# Substitutions in an antibody Fv modelled against a bacterial DUF302 domain-containing protein

Target, DUF302 domain-containing protein: MEYALKKETSLSYEEALQKLPELLKEQGFGVLTEIDVKETLKKKLDVDYDKYKILGACNPKFAYKALSNEPEVGVLLPCNVVVHEKDGKTMIMAFNPINIGQMSDNPTLKELGTEVKSAFEQIFAKIPG

Starting Fv, with each chain numbered sequentially: VH: QVQLKQSDAELVKPGASVKISCKASGYNFTKAVIHWVKQKPEQGLDWIGYIYAKKGIIKYNEKFKDKVTLTADKSSSTASMHLNSLTSEDSAVYFCKRERRGAGYWGQGTTLTVSS VL: DILMTQSHKFMSTSVGDRVSITCKASQDIYSFLAWYQQKPGRSPKVLIYSATIRNTGVPDRFTGSGSGTDFTLTISNVQSEDLTDYFCQQNLQPPLTFGVGTKLELK

Modelled complex:
């Protein structure tokens, strides 16, 4: 079971971080949180890690539907989207939402997982690559 | 141990209605989806629909939506399927199936014979 | 609708052999697939769910494999009681659909 969607992009790390919020917004996702992993690891452990940022993306309609049906699903929210640069290559990754349907017996969450998957497929299709 | 006990075989006339019941035991009735499946000799299996009693969610296969009504009674842990306007094409074995995490546990089946 | 195809309606085998029954989905269903055994006049019994997970009480000789569109049920060391019908079902999305079944017969 693959827990991550992945696409290598021709965009630089910085260009990807600029473009990705726009693509997310087209599908109703806003970026609510971010974690700069390189900066955090340097500050906390004094180690030099790759450029790596985690974006917490949320579509309020999907989130409300999910939480109204099963509050426990909040442990899987928001939808994390990652930009990682290594060896001159930029990778965009996201949590694969189809997995929500394998974690719950609630049929509304299975349906929602496929809807979110479709939205992310449209987002990833617009990433230059 | 999970059990689904279905009502007895039925012999009915065309145009009548019938209610097939499925009584669950050995688990919390509301925690699993109950599916209904039709099996005819030589025609395989048709999924009719499901009911999720915890949230009151019902989904029908489009091909059965005008034939079938699904209900559930939490107090008796019983799912029921009502079939209306019966014809000979409705003669089949009907199963209820409890599904949890993708595993389906089937009732013993109820044979419906529609004959004049 | 997601079409589930079992390419062989009948397969011949001998007791002690290894046999593989295939099931193909018309689109990606990830691991949302179950395998059922059904004896004549009886209700189906789940063998494998989530494509690869053996249900409690099912003998080790039954193994599920595959993901996506191509799935296999393998029976090693076939026993006489295994000579019956097997079908797959996708449970990703409505309408839920079944393979037509594969009947395992004595060679």
């Amino acid at each position: 079971m693959e827990y991550a969607l992945k696409k290598e992009t021709s965009l630089s790390y910085e260009e990807a971080l600029q473009k990705l919020p726009e693509l997310l917004k087209e599908q109703g996702f806003g970026v609510l949180t971010e974690i700069d992993v390189k900066e955090t690891l340097k500050k906390k452990l004094d180690v030099d890690y790759d450029k790596y940022k985690i974006l917490g993306a949320c579509n309020p309609k999907f989130a409300y539907k999910a939480l109204s049906n099963e509050p426990e699903v909040g442990v899987l929210l928001p939808c994390n989207v990652v930009v990682h640069e290594k060896d001159g290559k930029t990778m965009i990754m996201a949590f694969n939402p189809i997995n929500i349907g394998q974690m719950s017996d609630n049929p509304t969450l299975k349906e929602l997982g496929t809807e979110v998957k479709s939205a992310f497929e449209q987002i990833f299709a617009k990433i230059p690559g | 141990q999970v059990q689904l006990k279905q009502s007895d075989a039925e012999l009915v006339k065309p145009g009548a209605s019938v209610k097939i019941s499925c009584k669950a035991s050995g688990y919390n009735f509301t925690k699993a989806v109950i599916h209904w499946v039709k099996q005819k000799p030589e025609q395989g299996l048709d999924w009719i629909g499901y009911i999720y009693a915890k949230k009151g969610i019902i989904k029908y296969n489009e091909k059965f939506k005008d034939k079938v009504t699904l209900t559930a009674d939490k107090s008796s842990s019983t799912a029921s399927m009502h079939l209306n306007s019966l014809t000979s094409e409705d003669s089949a074995v009907y199963f209820c199936k409890r599904e949890r995490r993708g595993a389906g546990y089937w009732g013993q089946g109820t044979t419906l014979t529609v004959s004049s | 609708d997601i079409l589930m195809t079992q390419s062989h309606k009948f397969m011949s085998t001998s007791v002690g052999d290894r046999v593989s029954i295939t099931c193909k989905a018309s689109q990606d269903i990830y691991s949302f697939l179950a395998w059922y055994q059904q004896k004549p006049g009886r209700s189906p019994k789940v063998l494998i769910y989530s494509a690869t997970i053996r249900n409690t009480g099912v003998p080790d000789r039954f193994t599920g494999s595959g993901s996506g569109t191509d799935f296999t049920l393998t029976i090693s060391n076939v026993q006489s009681e295994d000579l019956t019908d097997y079908f797959c079902q996708q449970n990703l999305q409505p309408p839920l659909t079944f393979g037509v079944g594969t009947k395992l017969e004595l060679k």

All structures and binding outcomes described here were computed, and none was measured.

## Heavy-chain loops at the D105–P107 segment

Round 1 combined H:K55L, H:R101S and L:L92V (H: and L: mark the binder's chains; unprefixed residues are the target's). H:K55 had rested against N69, H:R101 had formed a salt bridge and a backbone hydrogen bond with D105, and L:L92 had grazed I98, K110 and T114. The set was predicted to be highly unfavorable for binding. No reliable complex emerged, possibly because serine could neither reach nor balance the D105 carboxylate.

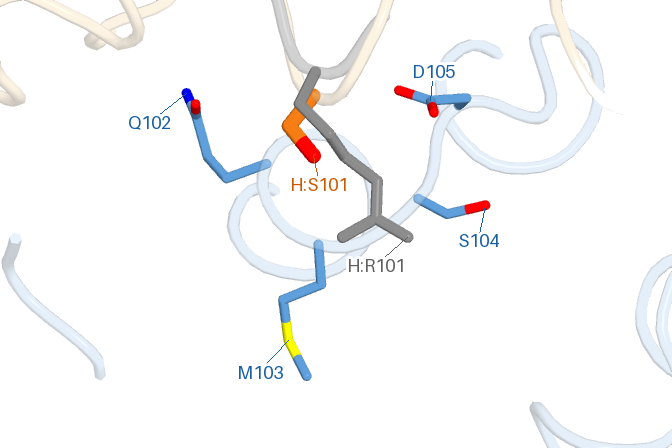
H:R101S beside Q102, M103, S104 and D105, with the old side chain gray, the new one orange and target residues blue. Dashes in these pictures mark polar contacts in a single prediction; the text counts only contacts that most of the models share.

Round 2 introduced H:Y50F, H:I57V and H:E99I. H:Y50 had packed against P107, while H:I57 had brushed N69 and N106–T108, and H:E99 had brushed K110. The variant was probably a much worse binder, by prediction. Its placement was uncertain, but losing the tyrosine hydroxyl or the acid near K110 may have contributed.

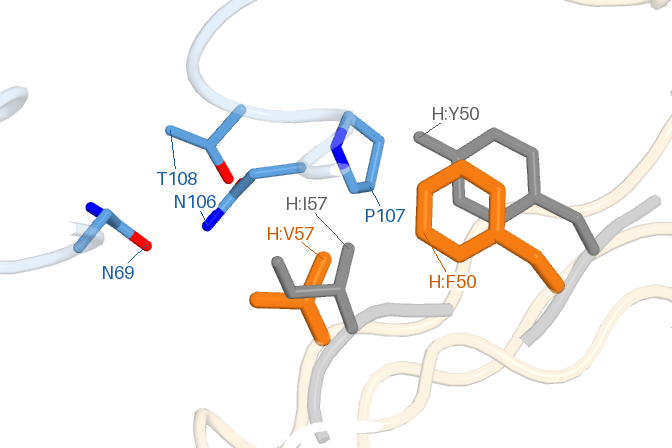
H:Y50F and H:I57V near N69, N106, P107 and T108.

Round 3 tested H:V33W, H:Y52L and L:F32G. H:V33 had contacted P107, H:Y52 had covered N106 and P107, and L:F32 had lain against G101, Q102 and K110. Together the substitutions greatly weakened predicted binding. No dependable pose was found; two aromatic contact surfaces were gone, and tryptophan may have crowded P107.

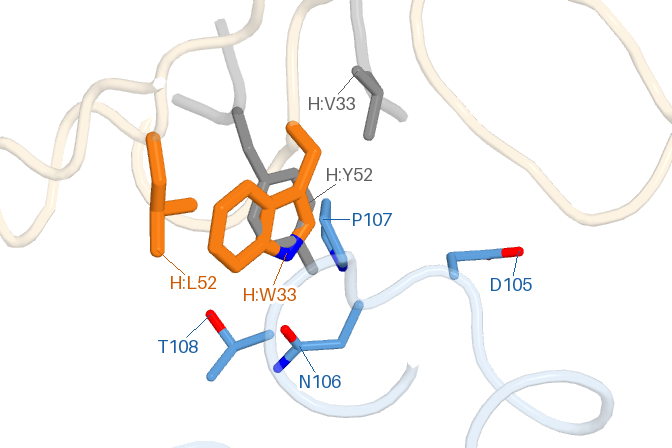
H:V33W and H:Y52L around D105, N106, P107 and T108.

Round 4 made H:Y52I, H:I57L and H:R101K, altering the ring over N106 and P107, its lightly touching neighbor, and the arginine paired with D105. The computed consequence for complex formation was a loss. The binding mode was unresolved. Lysine preserved the charge, so arginine's broader hydrogen-bonding group or the flat tyrosine ring may have mattered.

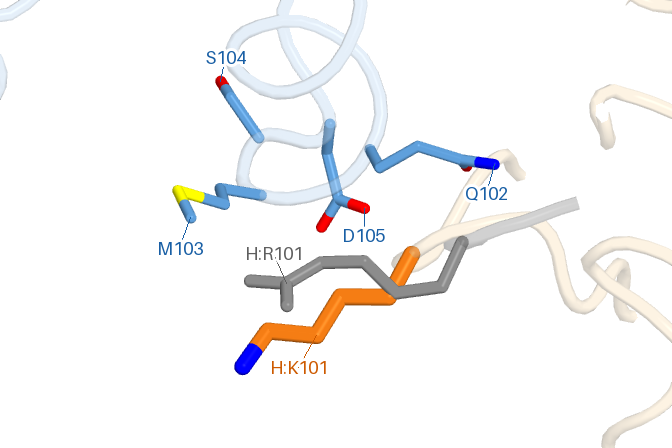
H:R101K alongside Q102, M103, S104 and D105.

## Light-chain loops and the neighboring heavy-chain contacts

Round 5 paired L:S31N with L:I53T. L:S31 in CDR-L1 had only skimmed Q102, and L:I53 in CDR-L2 had no lasting target contact. With these substitutions, the modelled association seemed to improve, and the variant became the current lead. L:N31 hydrogen-bonded to Q102 and packed against M1, while L:T53 remained out of contact. The longer amide side chain offered a plausible explanation, although it was not tested alone.

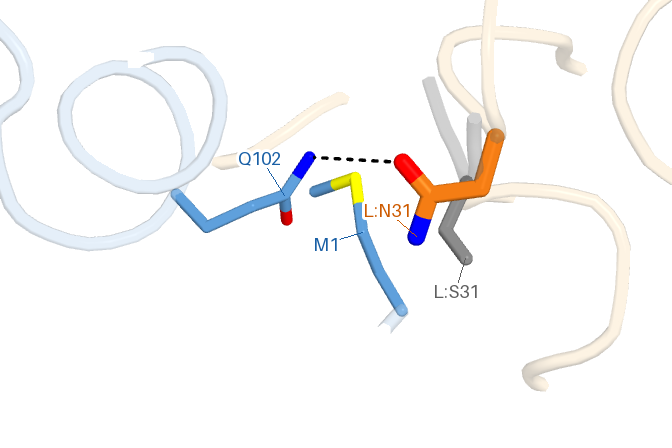
L:S31N with M1 and Q102.

Round 6 applied H:K31R, H:R100H and H:R101Y. In the current lead, H:R100 formed a salt bridge with D105, which H:K31 and H:R101 touched only lightly. The combination was computed to be very unfavorable for binding. It gave no credible pose, perhaps because removing both CDR-H3 arginines deprived D105 of nearby positive charge.

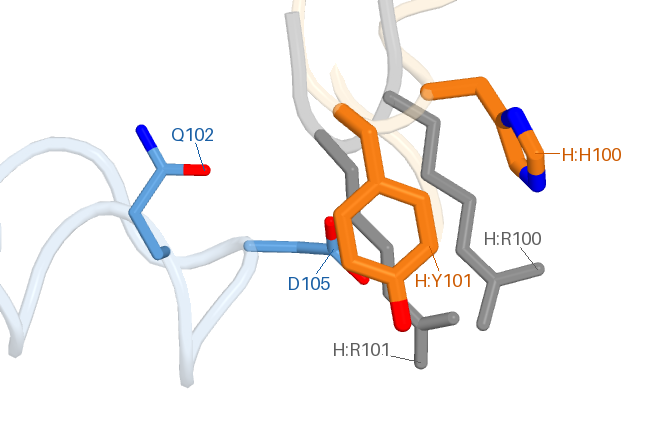
H:R101Y and H:R100H near Q102 and D105, with the variant overlaid on the earlier design's pose.

Round 7 comprised H:E99R, L:F32T and L:L92W. H:E99 had lain at the edge of K110, L:F32 had packed against I98, G101, Q102 and K110, and L:L92 had grazed I98, K110 and T114. The prediction indicated a far poorer binder, with no settled orientation. Possible causes included repulsion between the new arginine and K110, loss of the phenyl ring, and tryptophan's bulk.

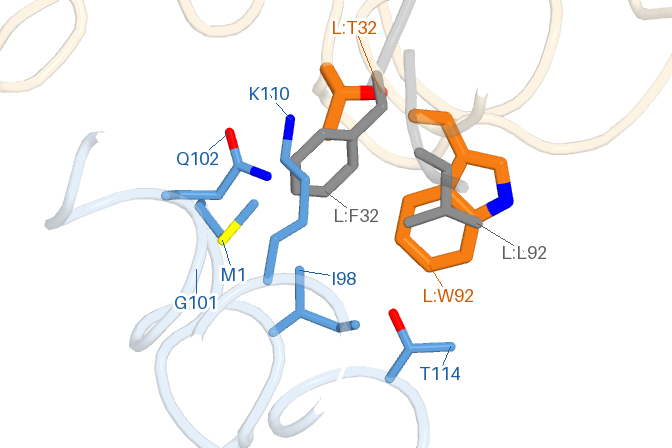
L:F32T and L:L92W among M1, I98, G101, Q102, K110 and T114.

Round 8 joined H:V33T to L:N91D. H:V33 had packed against P107, and L:N91 in CDR-L3 had shared a backbone hydrogen bond with K110. The pair strengthened predicted binding and was carried forward. Threonine, similar in shape to valine, kept the P107 contact, while L:D91 retained the hydrogen bond and added a salt bridge to K110. H:R101 also gained packing against Q102 and M103 and a hydrogen bond to the Q102 backbone. The new charge pair was a likely contributor, though the substitutions were not separated.

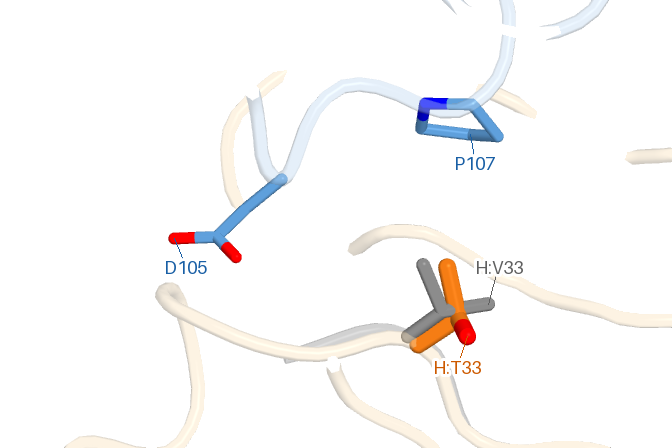
H:V33T next to D105 and P107.

## The D105 loop and the P107–E111 helix

Round 9 tested H:Y50F, H:R100I and L:L92S. H:Y50 now hydrogen-bonded to E111 besides covering P107, H:R100 paired with D105, and L:L92 packed against I98. The predicted result for complex formation was a large loss. No trustworthy structure was obtained, but each substitution removed something its contact probably needed: a hydroxyl, a positive charge or a nonpolar surface.

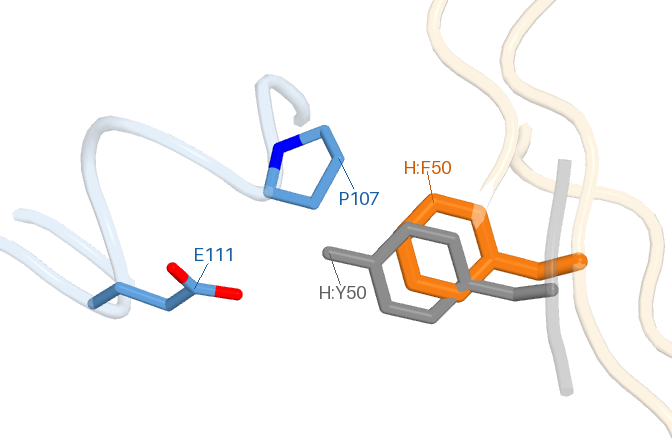
H:Y50F facing P107 and E111.

Round 10 introduced H:Y50N, H:Y52R and H:R100Y. The two CDR-H2 tyrosines had together contacted D105, N106, P107 and E111, and H:R100 had made its salt bridge to D105. Association in the model seemed to deteriorate sharply, leaving no well-defined pose. Aromatic rings pack well against proline, and the polar replacements probably could not reproduce that fit.

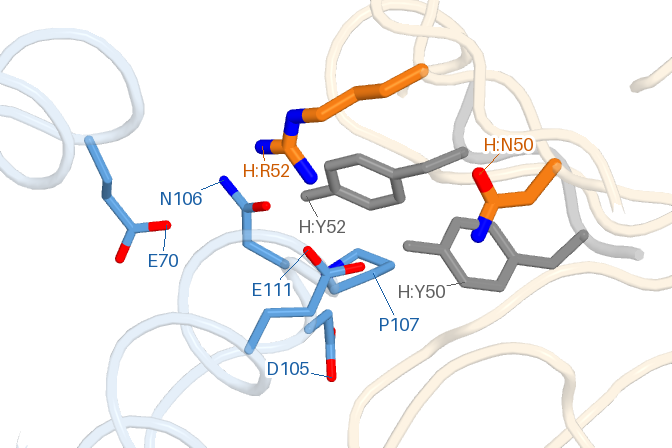
H:Y52R and H:Y50N near E70, D105, N106, P107 and E111.

Round 11 combined H:Y52G, H:R101K and L:D91E. H:Y52 had covered D105–P107, and L:D91 had paired with K110. H:R101 had lain along Q102–S104, hydrogen-bonding to the Q102 and M103 backbone and forming a salt bridge with D105. The set was predicted to be strongly unfavorable for binding, and its contacts could not be assigned. Both charges were conserved, which pointed to the missing ring or to altered geometry of the charged groups.

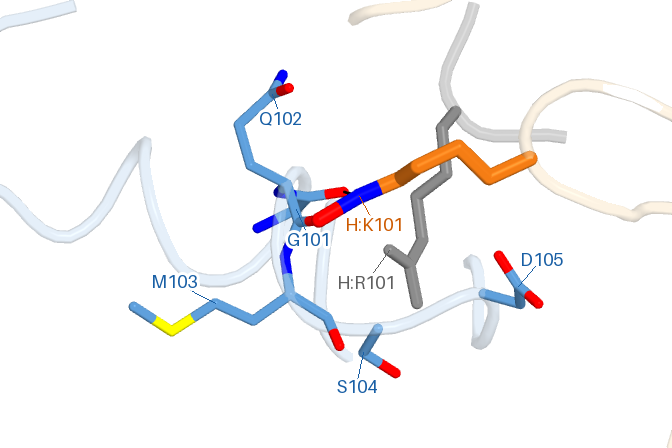
H:R101K beside G101, Q102, M103, S104 and D105.

## The I98–Q102 helix and the interface rim

Round 12 made H:K31R, H:K55N and L:F32Y. H:K31 had skimmed D105, H:K55 had brushed S68, N69 and N106, and L:F32 had packed against M1, I98, Q102 and K110. The modelled variant was probably a better binder and became the current lead. L:Y32 packed against M1, G101, Q102 and K110 and hydrogen-bonded to the I98 and G101 backbone, suggesting that its hydroxyl anchored the ring. H:N55 hydrogen-bonded to N69, while H:R31 stayed marginal. Elsewhere, L:Y30 gained packing against M1 and H:R101 lost it against M103.

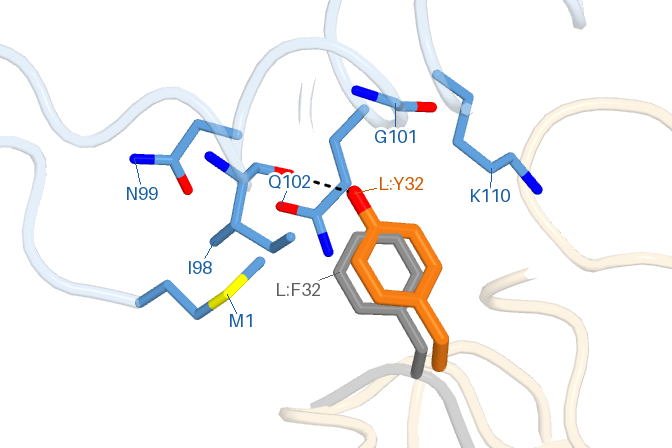
L:F32Y with M1, I98, N99, G101, Q102 and K110.

Round 13 applied H:R31K, L:Y30S and L:Y32F. H:R31 had grazed D105, L:Y30 had packed against M1 and I98 and hydrogen-bonded to K117, and L:Y32 had held its two backbone hydrogen bonds. These substitutions weakened computed binding. H:K31 still grazed D105, but L:S30 barely reached M1 and I98 and lost the K117 bond. L:F32 kept much of its packing without the hydrogen bonds. The two tyrosine replacements were therefore the likelier cause, in unknown proportion.

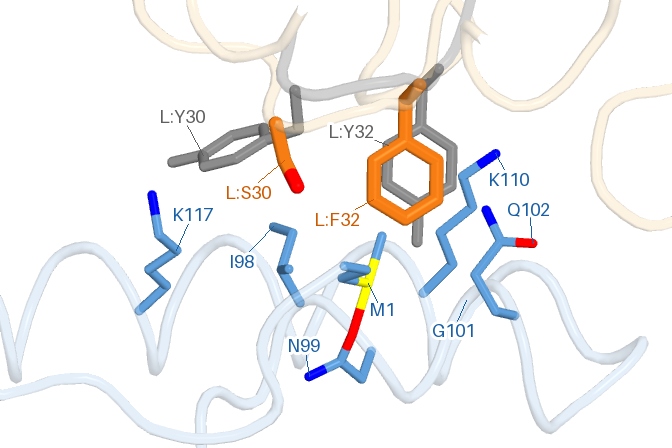
L:Y32F and L:Y30S around M1, I98, G101, Q102, K110 and K117.

Round 14 tested H:I57K, H:A103V and L:L96E. H:I57 had lightly touched N69 and T108, and the other two residues had no persistent target contact. The predicted effect on complex formation was a gain, and all three were kept. H:K57 grazed T108, H:V103 remained out of contact, and L:E96 just reached K110. H:R101 regained its packing against M103, while H:N55 lost its bond to N69. A further acid near K110 may have helped, but the contacts did not clearly explain the gain.

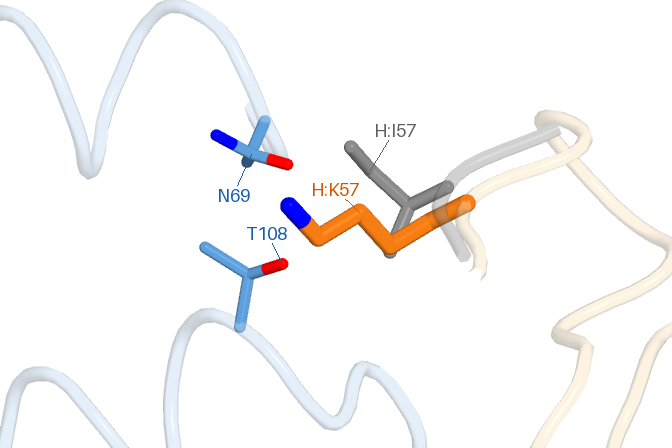
H:I57K near N69 and T108.

## The complete interface

The round 14 variant was the best overall, with far better predicted binding than the starting Fv and a well-defined modelled interface. It carried H:K31R, H:V33T, H:K55N, H:I57K, H:A103V, L:S31N, L:F32Y, L:I53T, L:N91D and L:L96E.

Final Fv: VH: QVQLKQSDAELVKPGASVKISCKASGYNFTRATIHWVKQKPEQGLDWIGYIYAKNGKIKYNEKFKDKVTLTADKSSSTASMHLNSLTSEDSAVYFCKRERRGVGYWGQGTTLTVSS VL: DILMTQSHKFMSTSVGDRVSITCKASQDIYNYLAWYQQKPGRSPKVLIYSATTRNTGVPDRFTGSGSGTDFTLTISNVQSEDLTDYFCQQDLQPPETFGVGTKLELK

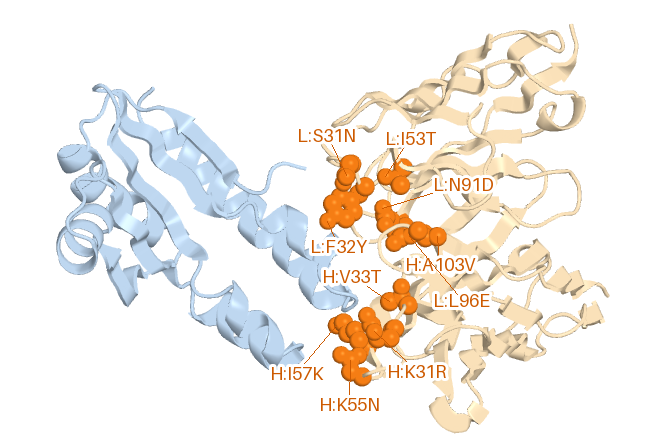
The final complex, with the target pale blue, the binder pale orange and side chains that differ from the start as orange spheres.

The predictions favored complementary charges at three target residues. D105 formed salt bridges with arginines at H:31, H:100 and H:101, E111 with H:K59, and K110 with an aspartate at L:91. Around P107, they favored tyrosines at H:50 and H:52 and a compact side chain at H:33, with the H:Y50 hydroxyl reaching E111.

On the light chain, the favored residues combined packing with hydrogen bonding: tyrosine at L:30 for M1, I98, K117 and E121, asparagine at L:31 for Q102, and tyrosine at L:32 for the I98 and G101 backbone. L:L92 supplied nonpolar contact with I98 and T114, and L:P94 packed against E111.

The predictions argued against removing these aromatic rings or hydroxyls, replacing either CDR-H3 arginine (even with lysine at H:101), placing positive charge near K110, or putting tryptophan at H:33 or L:92. Because every round changed several residues, these preferences were inferred from combinations rather than established one position at a time.